# Side-chain swaps in a minibinder against a PRD domain-containing protein

The target was a PRD domain-containing protein.

Target sequence: MELAMEAQEIIRQSAEPEKLQSIIKQTSARLAEAQIEPTELQWTILINHLNEMLNRSREGTTLAGVDRTLFTELTPETLKIAEETTEAIGQLSEDEWYVLAVHFEVAKQNN

Starting binder sequence: SSYIRELEKHADDVKTDPKAPLAKIYLVLALVSFSKKDPQLKKEFEEVLNAHPEVRKIYEKLKKV

Folding the sequences together gives this model.
Amino acid sequence: MELAMEAQEIIRQSAEPEKLQSIIKQTSARLAEAQIEPTELQWTILINHLNEMLNRSREGTTLAGVDRTLFTELTPETLKIAEETTEAIGQLSEDEWYVLAVHFEVAKQNN
Amino acid sequence: SSYIRELEKHADDVKTDPKAPLAKIYLVLALVSFSKKDPQLKKEFEEVLNAHPEVRKIYEKLKKV
């Protein structure tokens, strides 16, 4: 998979670039299995979010106060991928599932 | 920038599309994150918020996260 320059820079400047590359590879495989194909721009946005999740996991901070009523359009398929990815990163709250799944659901709606 | 054009495209769609809240949430999340490091993008994002009250409402709910 080819990544935009911005995505490559995010990986290079990550506090944990090897972990980020591993999570990207796992996420790419899960999305491919579900026939979800993010665009180049969507991948850049997703990679930035995955890096922020790694930062929160490492720093012991949590997303808090997520209004789950915002997320009525998420499907079980994208929520499952988000749960698996969040658990692979570790030490994150369940609110991460909903925010991450937005990225997957938008990509799922690509033509 | 390309992020702003993409957000504005989806903001126009979301006034009439039942899937609009998802696209708005998505692009707000992206712009909150990227604008932290890019003052020009932050200025453009603020202009979108001023022009689209429905996007601002979502931003206010998400910026506390």
């Amino acid at each position: 998979m080819e990544l935009a320059m911005e995505a490559q820079e995010i990986i290079r400047q990550s506090a944990e670039p090897e972990k980020l590359q591993s999570i990207i590879k796992q996420t790419s495989a899960r999305l491919a299995e579900a026939q979800i194909e993010p665009t180049e721009l969507q991948w850049t946005i997703l990679i930035n979010h995955l890096n922020e999740m790694l930062n929160r996991s490492r720093e012991g901070t949590t997303l808090a106060g997520v209004d789950r009523t915002l997320f009525t359009e998420l499907t079980p398929e994208t929520l499952k991928i988000a749960e698996e990815t969040t658990e692979a990163i570790g030490q994150l709250s369940e609110d991460e599932w909903y925010v991450l799944a937005v990225h997957f659901e938008v990509a799922k709606q690509n033509n | 920038s390309s992020y702003i054009r993409e957000l504005e495209k989806h903001a126009d769609d979301v006034k009439t599309d039942p899937k609009a809240p998802l696209a708005k949430i998505y692009l707000v999340l992206a712009l909150v994150s990227f604008s932290k490091k890019d003052p020009q993008l932050k200025k453009e994002f603020e202009e979108v918020l001023n022009a689209h009250p429905e996007v601002r409402k979502i931003y206010e709910k998400l910026k506390k996260v």

All structures and binding effects described here were computed, not measured.

## Round 1: Ala20→Gly

Swapping binder Ala20 for glycine left predicted affinity about the same, so the starting design remained the reference, meaning the best design so far. In helix 2, either residue only grazed target Glu73, suggesting that the methyl group contributed little.

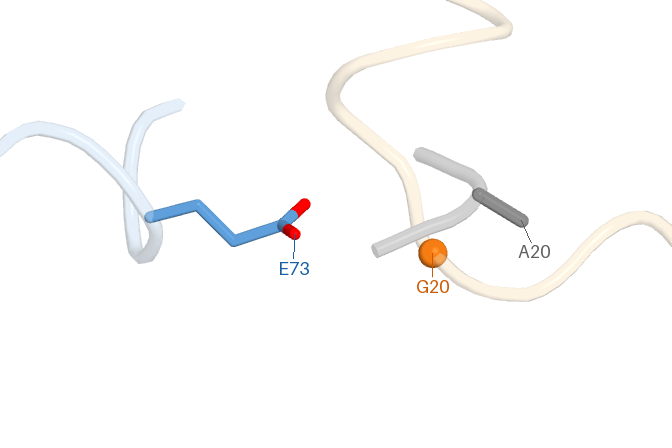
Ala20→Gly beside target Glu73, with the old side chain in gray, the new residue in orange and the target in blue. These views use one predicted model apiece and draw its polar contacts as dashes; the text follows the consensus of the predictions, so the two can differ.

## Round 2: Lys64→Arg

With Lys64→Arg, the design was about as likely to bind, by the model, and the swap was not kept. Both positively charged side chains, in the binder's C-terminal loop, scarcely reached target Ala64. Elsewhere, binder Phe34 gained packing against target Thr44 without evident benefit.

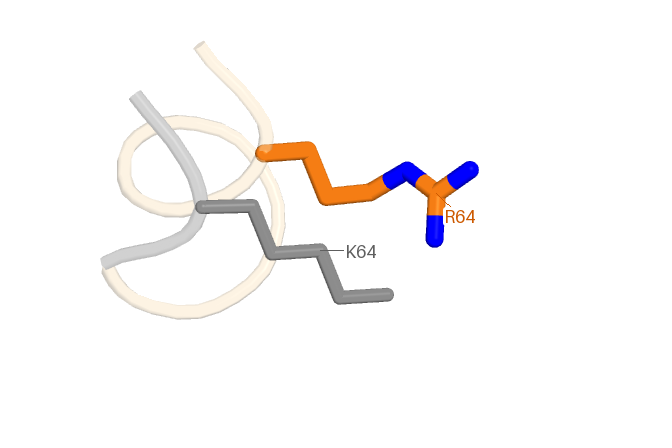
Lys64→Arg, with no target residue close enough to be drawn.

## Round 3: Tyr26→Arg

Predicted affinity fell sharply with Tyr26→Arg, which was discarded. From helix 2, the tyrosine had rested against target Ile45, Val102, His103 and Val106. The arginine variant could not be placed reliably on the target, so its contacts were unknown. A long, charged side chain was probably hard to accommodate in this largely nonpolar patch.

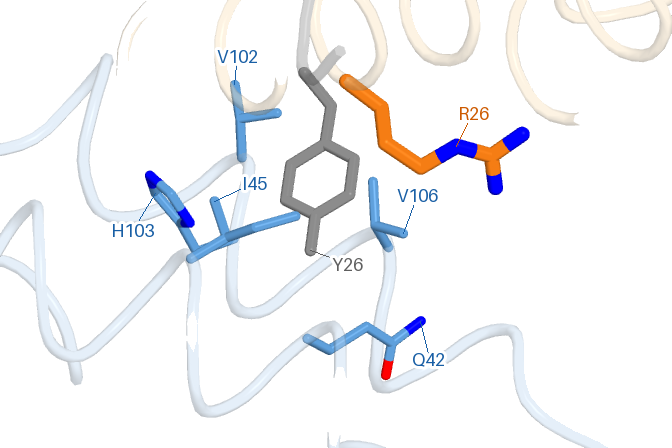
Tyr26→Arg with target Gln42, Ile45, Val102, His103 and Val106.

## Round 4: Tyr26→Ser

Predicted affinity rose with Tyr26→Ser, and this variant became the reference. Serine exchanged the ring's broad packing for a hydrogen bond to target His103. Binder Tyr3 gained a hydrogen bond and packing with target Glu6, and binder Lys19 reached target Gln109, while binder Leu22 and Phe34 lost contact with target Val106 and Ile45, respectively. These scattered shifts suggested that a small residue let the binder settle more comfortably.

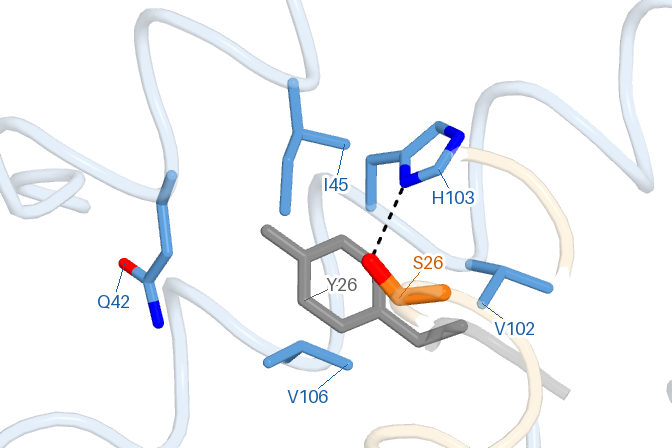
Tyr26→Ser with target Gln42, Ile45, Val102, His103 and Val106.

## Round 5: Tyr3→Val

Tyr3→Val, in helix 1, made the design far less likely to bind, by the model, and was dropped. Valine still lay against target Glu6 and Leu41, but lost the hydrogen bond to that glutamate and no longer reached target Ile45. The hydrogen bonds from binder Ser26 to target His103 and from binder Ser33 to target Glu52 also disappeared. Despite some new packing elsewhere, the short, branched side chain seemed to unsettle the wider interface.

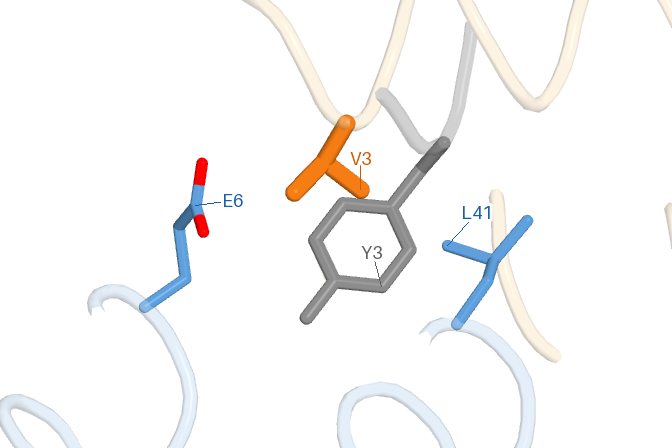
Tyr3→Val with target Glu6 and Leu41, the old binder laid onto the new pose.

## Round 6: Ser2→Pro and Lys64→Asn

Together, Ser2→Pro and Lys64→Asn raised predicted affinity, and both entered the reference. Near the start of helix 1, proline packed against target Leu41, which serine had only brushed. Asparagine, like lysine, hardly met target Ala64. The added nonpolar contact was a plausible explanation, and proline is usually tolerated in a helix's first turn, but neither swap was tested alone.

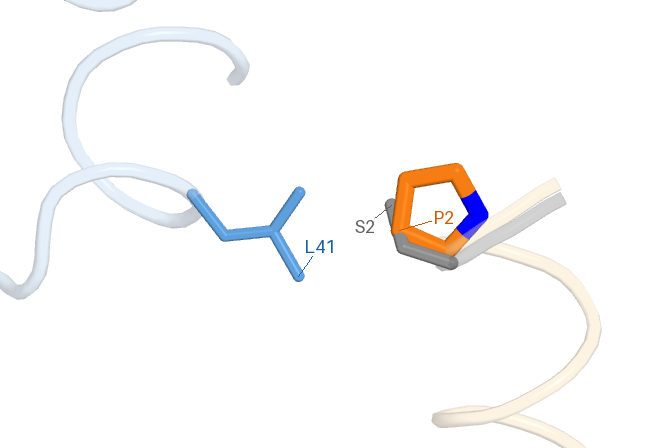
Ser2→Pro with target Leu41.

## Round 7: Tyr3→Leu

Predicted affinity held steady with Tyr3→Leu, and the reference kept its tyrosine. Leucine gave up the hydrogen bond and packing with target Glu6 but stayed against target Leu41 and Ile45. Set beside the valine result, this suggested that nonpolar reach to Ile45 mattered more than the hydrogen bond.

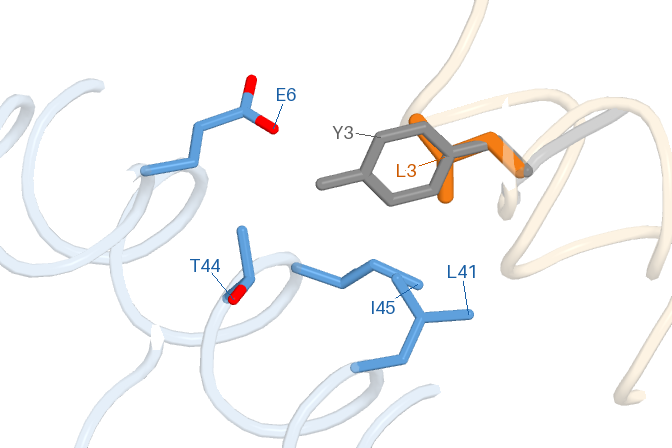
Tyr3→Leu with target Glu6, Leu41, Thr44 and Ile45.

## Round 8: Tyr3→His and Ser33→Lys

Combining Tyr3→His with Ser33→Lys caused a large fall in predicted affinity, and neither was retained. Histidine hydrogen-bonded to target Glu6 and packed against target Leu41 and Thr44, but not Ile45. In helix 2, serine had hydrogen-bonded to target Asn48 and Glu52, whereas lysine merely skimmed Asn48 and formed no salt bridge. Binder Phe34 also lost contact with target Ile10. Either swap, or both, could have been responsible.

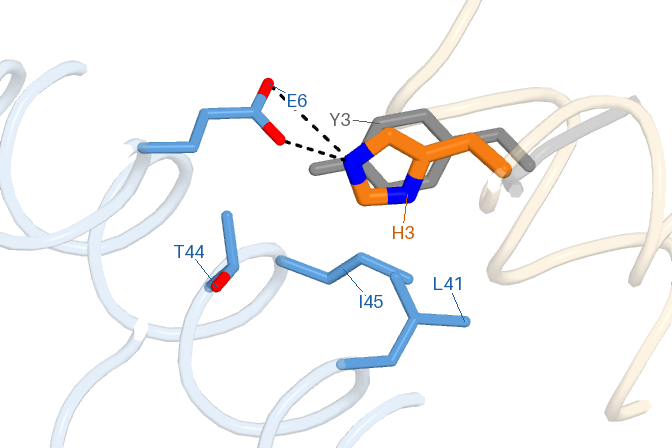
Tyr3→His with target Glu6, Leu41, Thr44 and Ile45.

## Round 9: Ile25→Ser and Leu27→Met

The helix 2 pair Ile25→Ser and Leu27→Met left the design less likely to bind, by the model, so the reference stood. Isoleucine had packed against target Val102, which serine scarcely reached. Methionine made firmer contact with target Ile45 than leucine had. The loss of nonpolar bulk at position 25 may have outweighed that gain, although the effects were not separated.

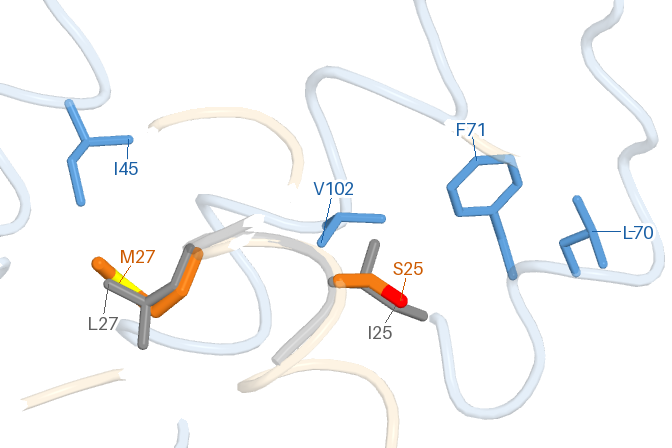
Ile25→Ser and Leu27→Met with target Ile45, Leu70, Phe71 and Val102.

## Round 10: Ile25→Phe

With Ile25→Phe, predicted affinity fell steeply, and isoleucine was retained. The ring lay against target loop residues Leu70 and Phe71 instead of Val102, and binder Leu62 lost its own contact with Leu70. Hydrophobicity alone therefore seemed insufficient: the larger, rigid side chain probably fitted poorly and displaced neighboring packing.

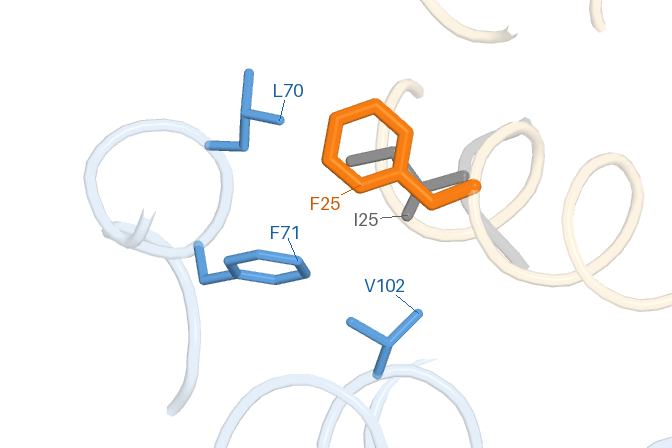
Ile25→Phe with target Leu70, Phe71 and Val102.

## Round 11: Pro21→Lys and Ala23→Met

The design carrying Pro21→Lys and Ala23→Met was more likely to bind, by the model, and became the reference. Proline had made no lasting contact, whereas lysine packed against target Leu70 and hydrogen-bonded to its backbone. Methionine settled against target Val106, which alanine had hardly reached, and binder Pro18 gained contact with target Glu73. Added contacts or the removal of a proline from helix 2 could have helped, but this round alone could not distinguish them.

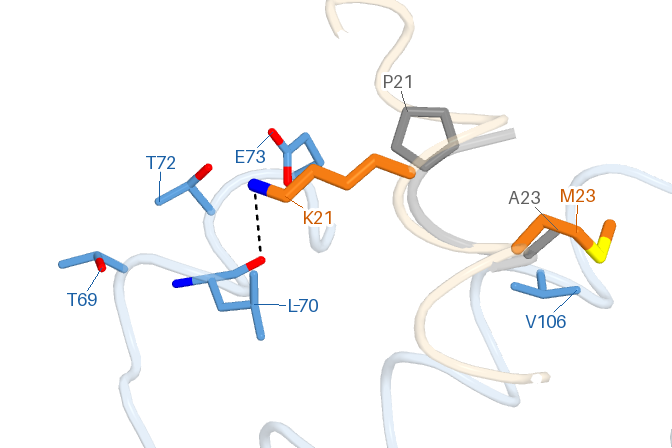
Pro21→Lys and Ala23→Met with target Thr69, Leu70, Thr72, Glu73 and Val106.

## Round 12: Met23→Ala

The reversal Met23→Ala left predicted affinity essentially unchanged, and methionine stayed in the reference. Packing against target Val106 dwindled to a marginal touch at no apparent cost. This pointed to Pro21→Lys as the main source of the preceding gain.

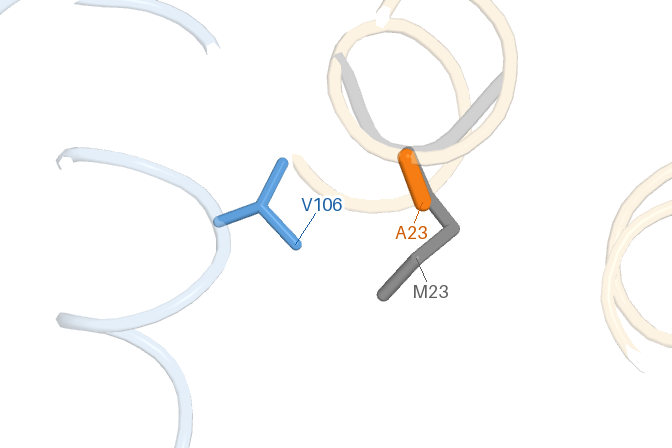
Met23→Ala with target Val106.

## Round 13: Ile25→Asp

Ile25→Asp made the design much less likely to bind, by the model, and was rejected. In this reference, isoleucine packed against target Leu70 and Val102, while aspartate made little contact with either. Binder Lys21 and Leu62 also lost packing with target Leu70, as did binder Leu29 with target His103. A short carboxylate between nonpolar side chains probably gave up both packing and favorable contact with water.

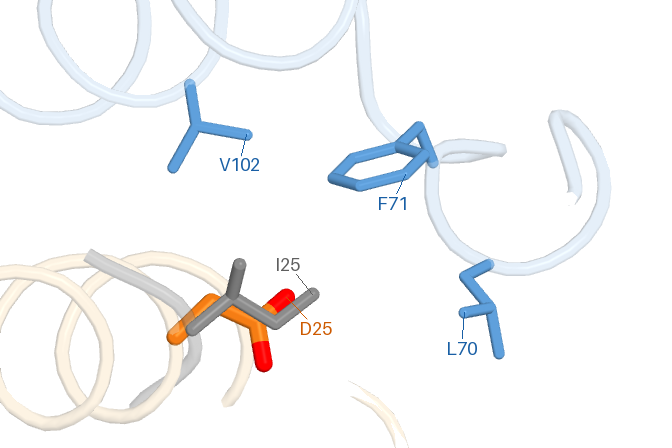
Ile25→Asp with target Leu70, Phe71 and Val102.

## Round 14: Tyr3→Phe

Tyr3→Phe had no clear effect on predicted affinity and was not adopted. Without the hydroxyl, the hydrogen bond to target Glu6 vanished, but the ring kept target Leu41 and Ile45 and added Thr44. The binder's own Glu6 gained packing with target Leu41, and binder Lys21 lost its hydrogen bond to the target backbone. As with leucine, nonpolar packing appeared sufficient at position 3.

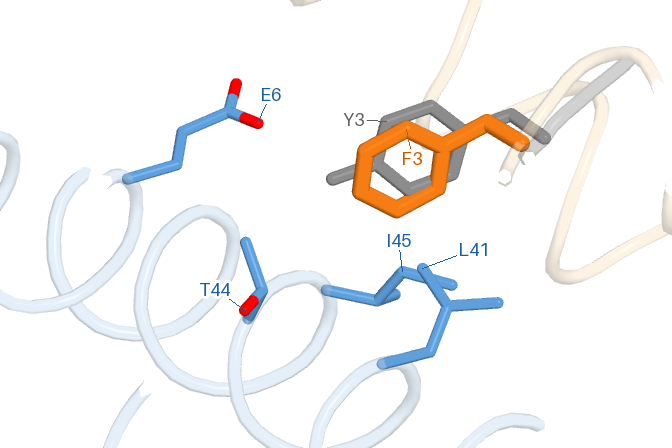
Tyr3→Phe with target Glu6, Leu41, Thr44 and Ile45.

## Round 15: Leu22→Ile and Ile25→Val

After Leu22→Ile and Ile25→Val, the design was about equally likely to bind, by the model, and neither swap was carried forward. Binder position 22 kept target Val102 and Glu105 but lost Glu73, while position 25 kept target Val102 but lost Leu70. The hydrogen bond from binder Lys21 moved to the backbone of target Thr69. Similar aliphatic side chains seemed acceptable here, perhaps because Val102 stayed covered.

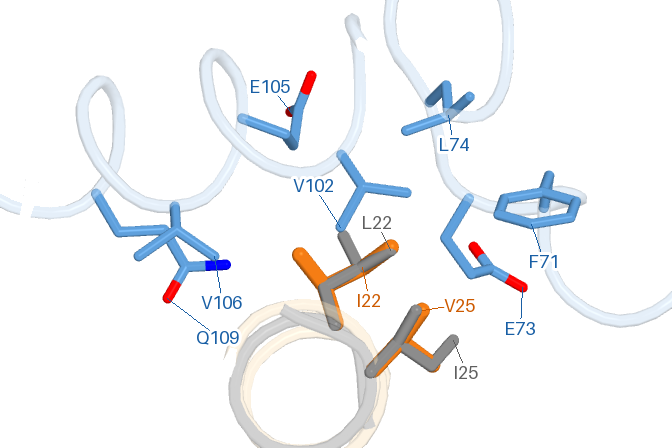
Leu22→Ile and Ile25→Val with target Phe71, Glu73, Leu74, Val102, Glu105, Val106 and Gln109.

## Round 16: Arg56→Lys

Predicted affinity stayed level with Arg56→Lys, and the reference was unchanged. Neither side chain at this helix 4 position engaged the target consistently, and the swap preserved the positive charge.

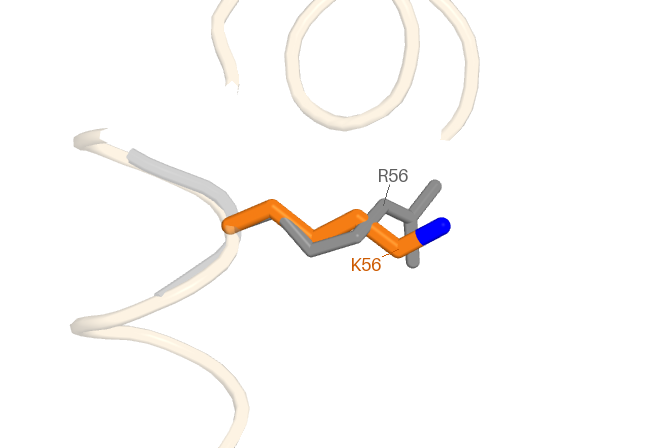
Arg56→Lys, with no target residue near enough to be shown.

## Round 17: Lys19→Gly

Lys19→Gly made no appreciable difference to predicted affinity and was set aside. Early in helix 2, lysine had leaned against target Gln109, which glycine only grazed. That contact thus appeared dispensable.

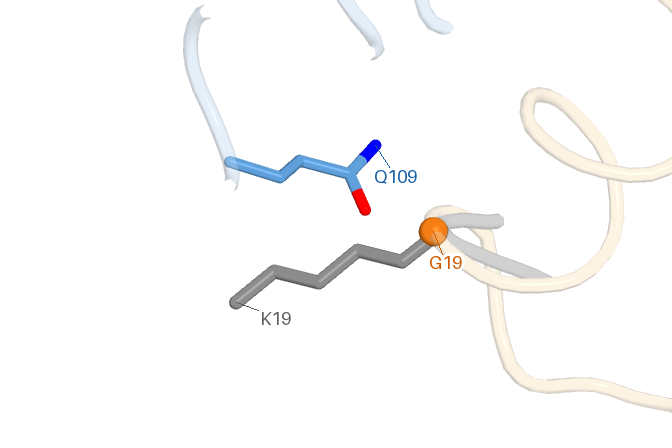
Lys19→Gly with target Gln109.

## Round 18: Lys24→Val

With Lys24→Val, predicted affinity rose, and the variant became the reference. Neither residue at this helix 2 position made sustained contact with the target, and binder Lys21 lost both its packing and its hydrogen bond with target Leu70. The contacts did not explain the gain; an effect within the binder's own fold was one possibility.

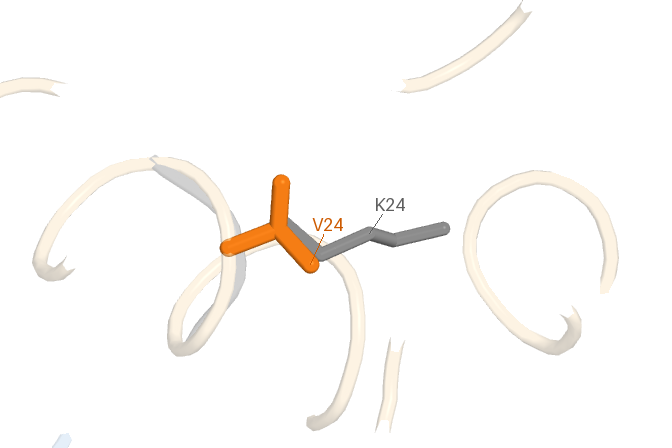
Lys24→Val, with no target residue close enough to be drawn.

## Round 19: Lys21→Arg

Lys21→Arg left the design about as likely to bind, by the model, and was not kept. In this reference, lysine only brushed target Leu70 and Glu73. Arginine packed against Leu70, hydrogen-bonded to its backbone and formed a salt bridge with Glu73. Their lack of effect suggested that contacts from position 21 counted for little, and that the earlier gain there may have come from removing proline.

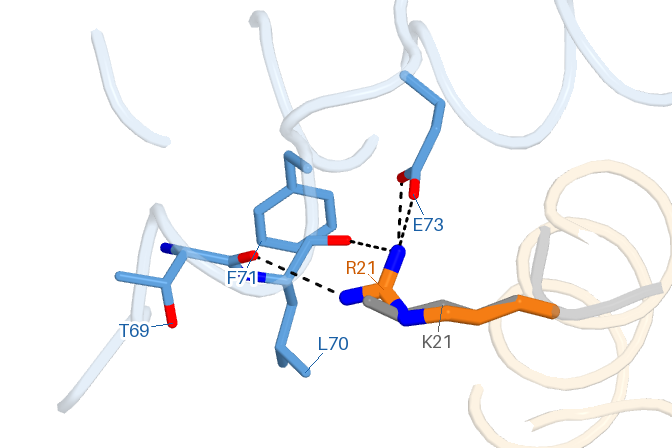
Lys21→Arg with target Thr69, Leu70, Phe71 and Glu73.

## Final design and target preferences

The best design overall was the round 18 variant, carrying Ser2→Pro, Pro21→Lys, Ala23→Met, Lys24→Val, Tyr26→Ser and Lys64→Asn. By the model, it was far more likely to bind than the starting design, and its interface was predicted with confidence.

Final binder sequence: SPYIRELEKHADDVKTDPKAKLMVISLVLALVSFSKKDPQLKKEFEEVLNAHPEVRKIYEKLKNV

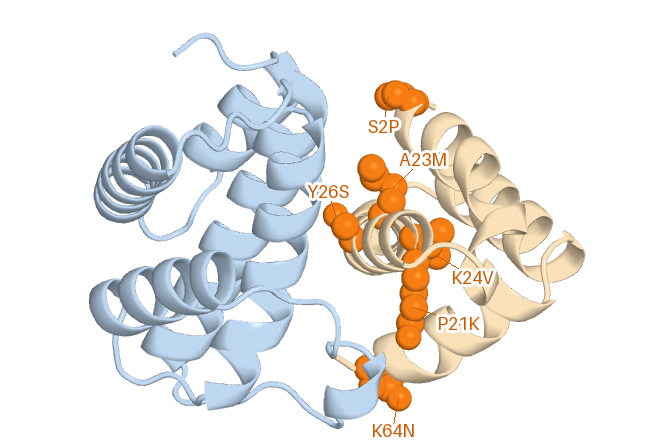
The whole final complex, with the target in pale blue, the binder in pale orange and the side chains that differ from the start as orange spheres.

Helix 2 carried most of the modelled interface. The predictions favored a medium-sized aliphatic residue at binder position 25 against target Val102, with another beside it at position 22. At position 26 they favored serine, hydrogen-bonded to target His103, over the bulkier tyrosine. In helix 1, they favored a side chain at position 3 that covered target Leu41 and Ile45, with tyrosine, phenylalanine and leucine all serving. Binder Pro2 added packing on Leu41, although its benefit was not isolated.

Further along helix 2, binder Leu29 lay against target Val99 and His103, binder Ala30 against target Ile45, and binder Phe34 against target Ile10 and Asn48, while binder Ser33 hydrogen-bonded to target Asn48 and Glu52. Binder Lys61, Leu62 and Val65 covered the target loop from Leu63 to Leu70, with Lys61 forming a salt bridge to target Asp67. None of these positions was varied alone, so their preferences rested mainly on modelled contacts.

The predictions disfavored arginine at binder position 26, valine at 3, and aspartate or phenylalanine at 25. Serine at 25 paired with methionine at 27, and histidine at 3 paired with lysine at 33, were also disfavored. Lysine or arginine appeared preferable to proline at 21, and valine to lysine at 24, for reasons the contacts left unsettled. Overall, the predictions favored well-sized nonpolar side chains around small hydrogen-bonding ones, and did not reliably reward extra contacts.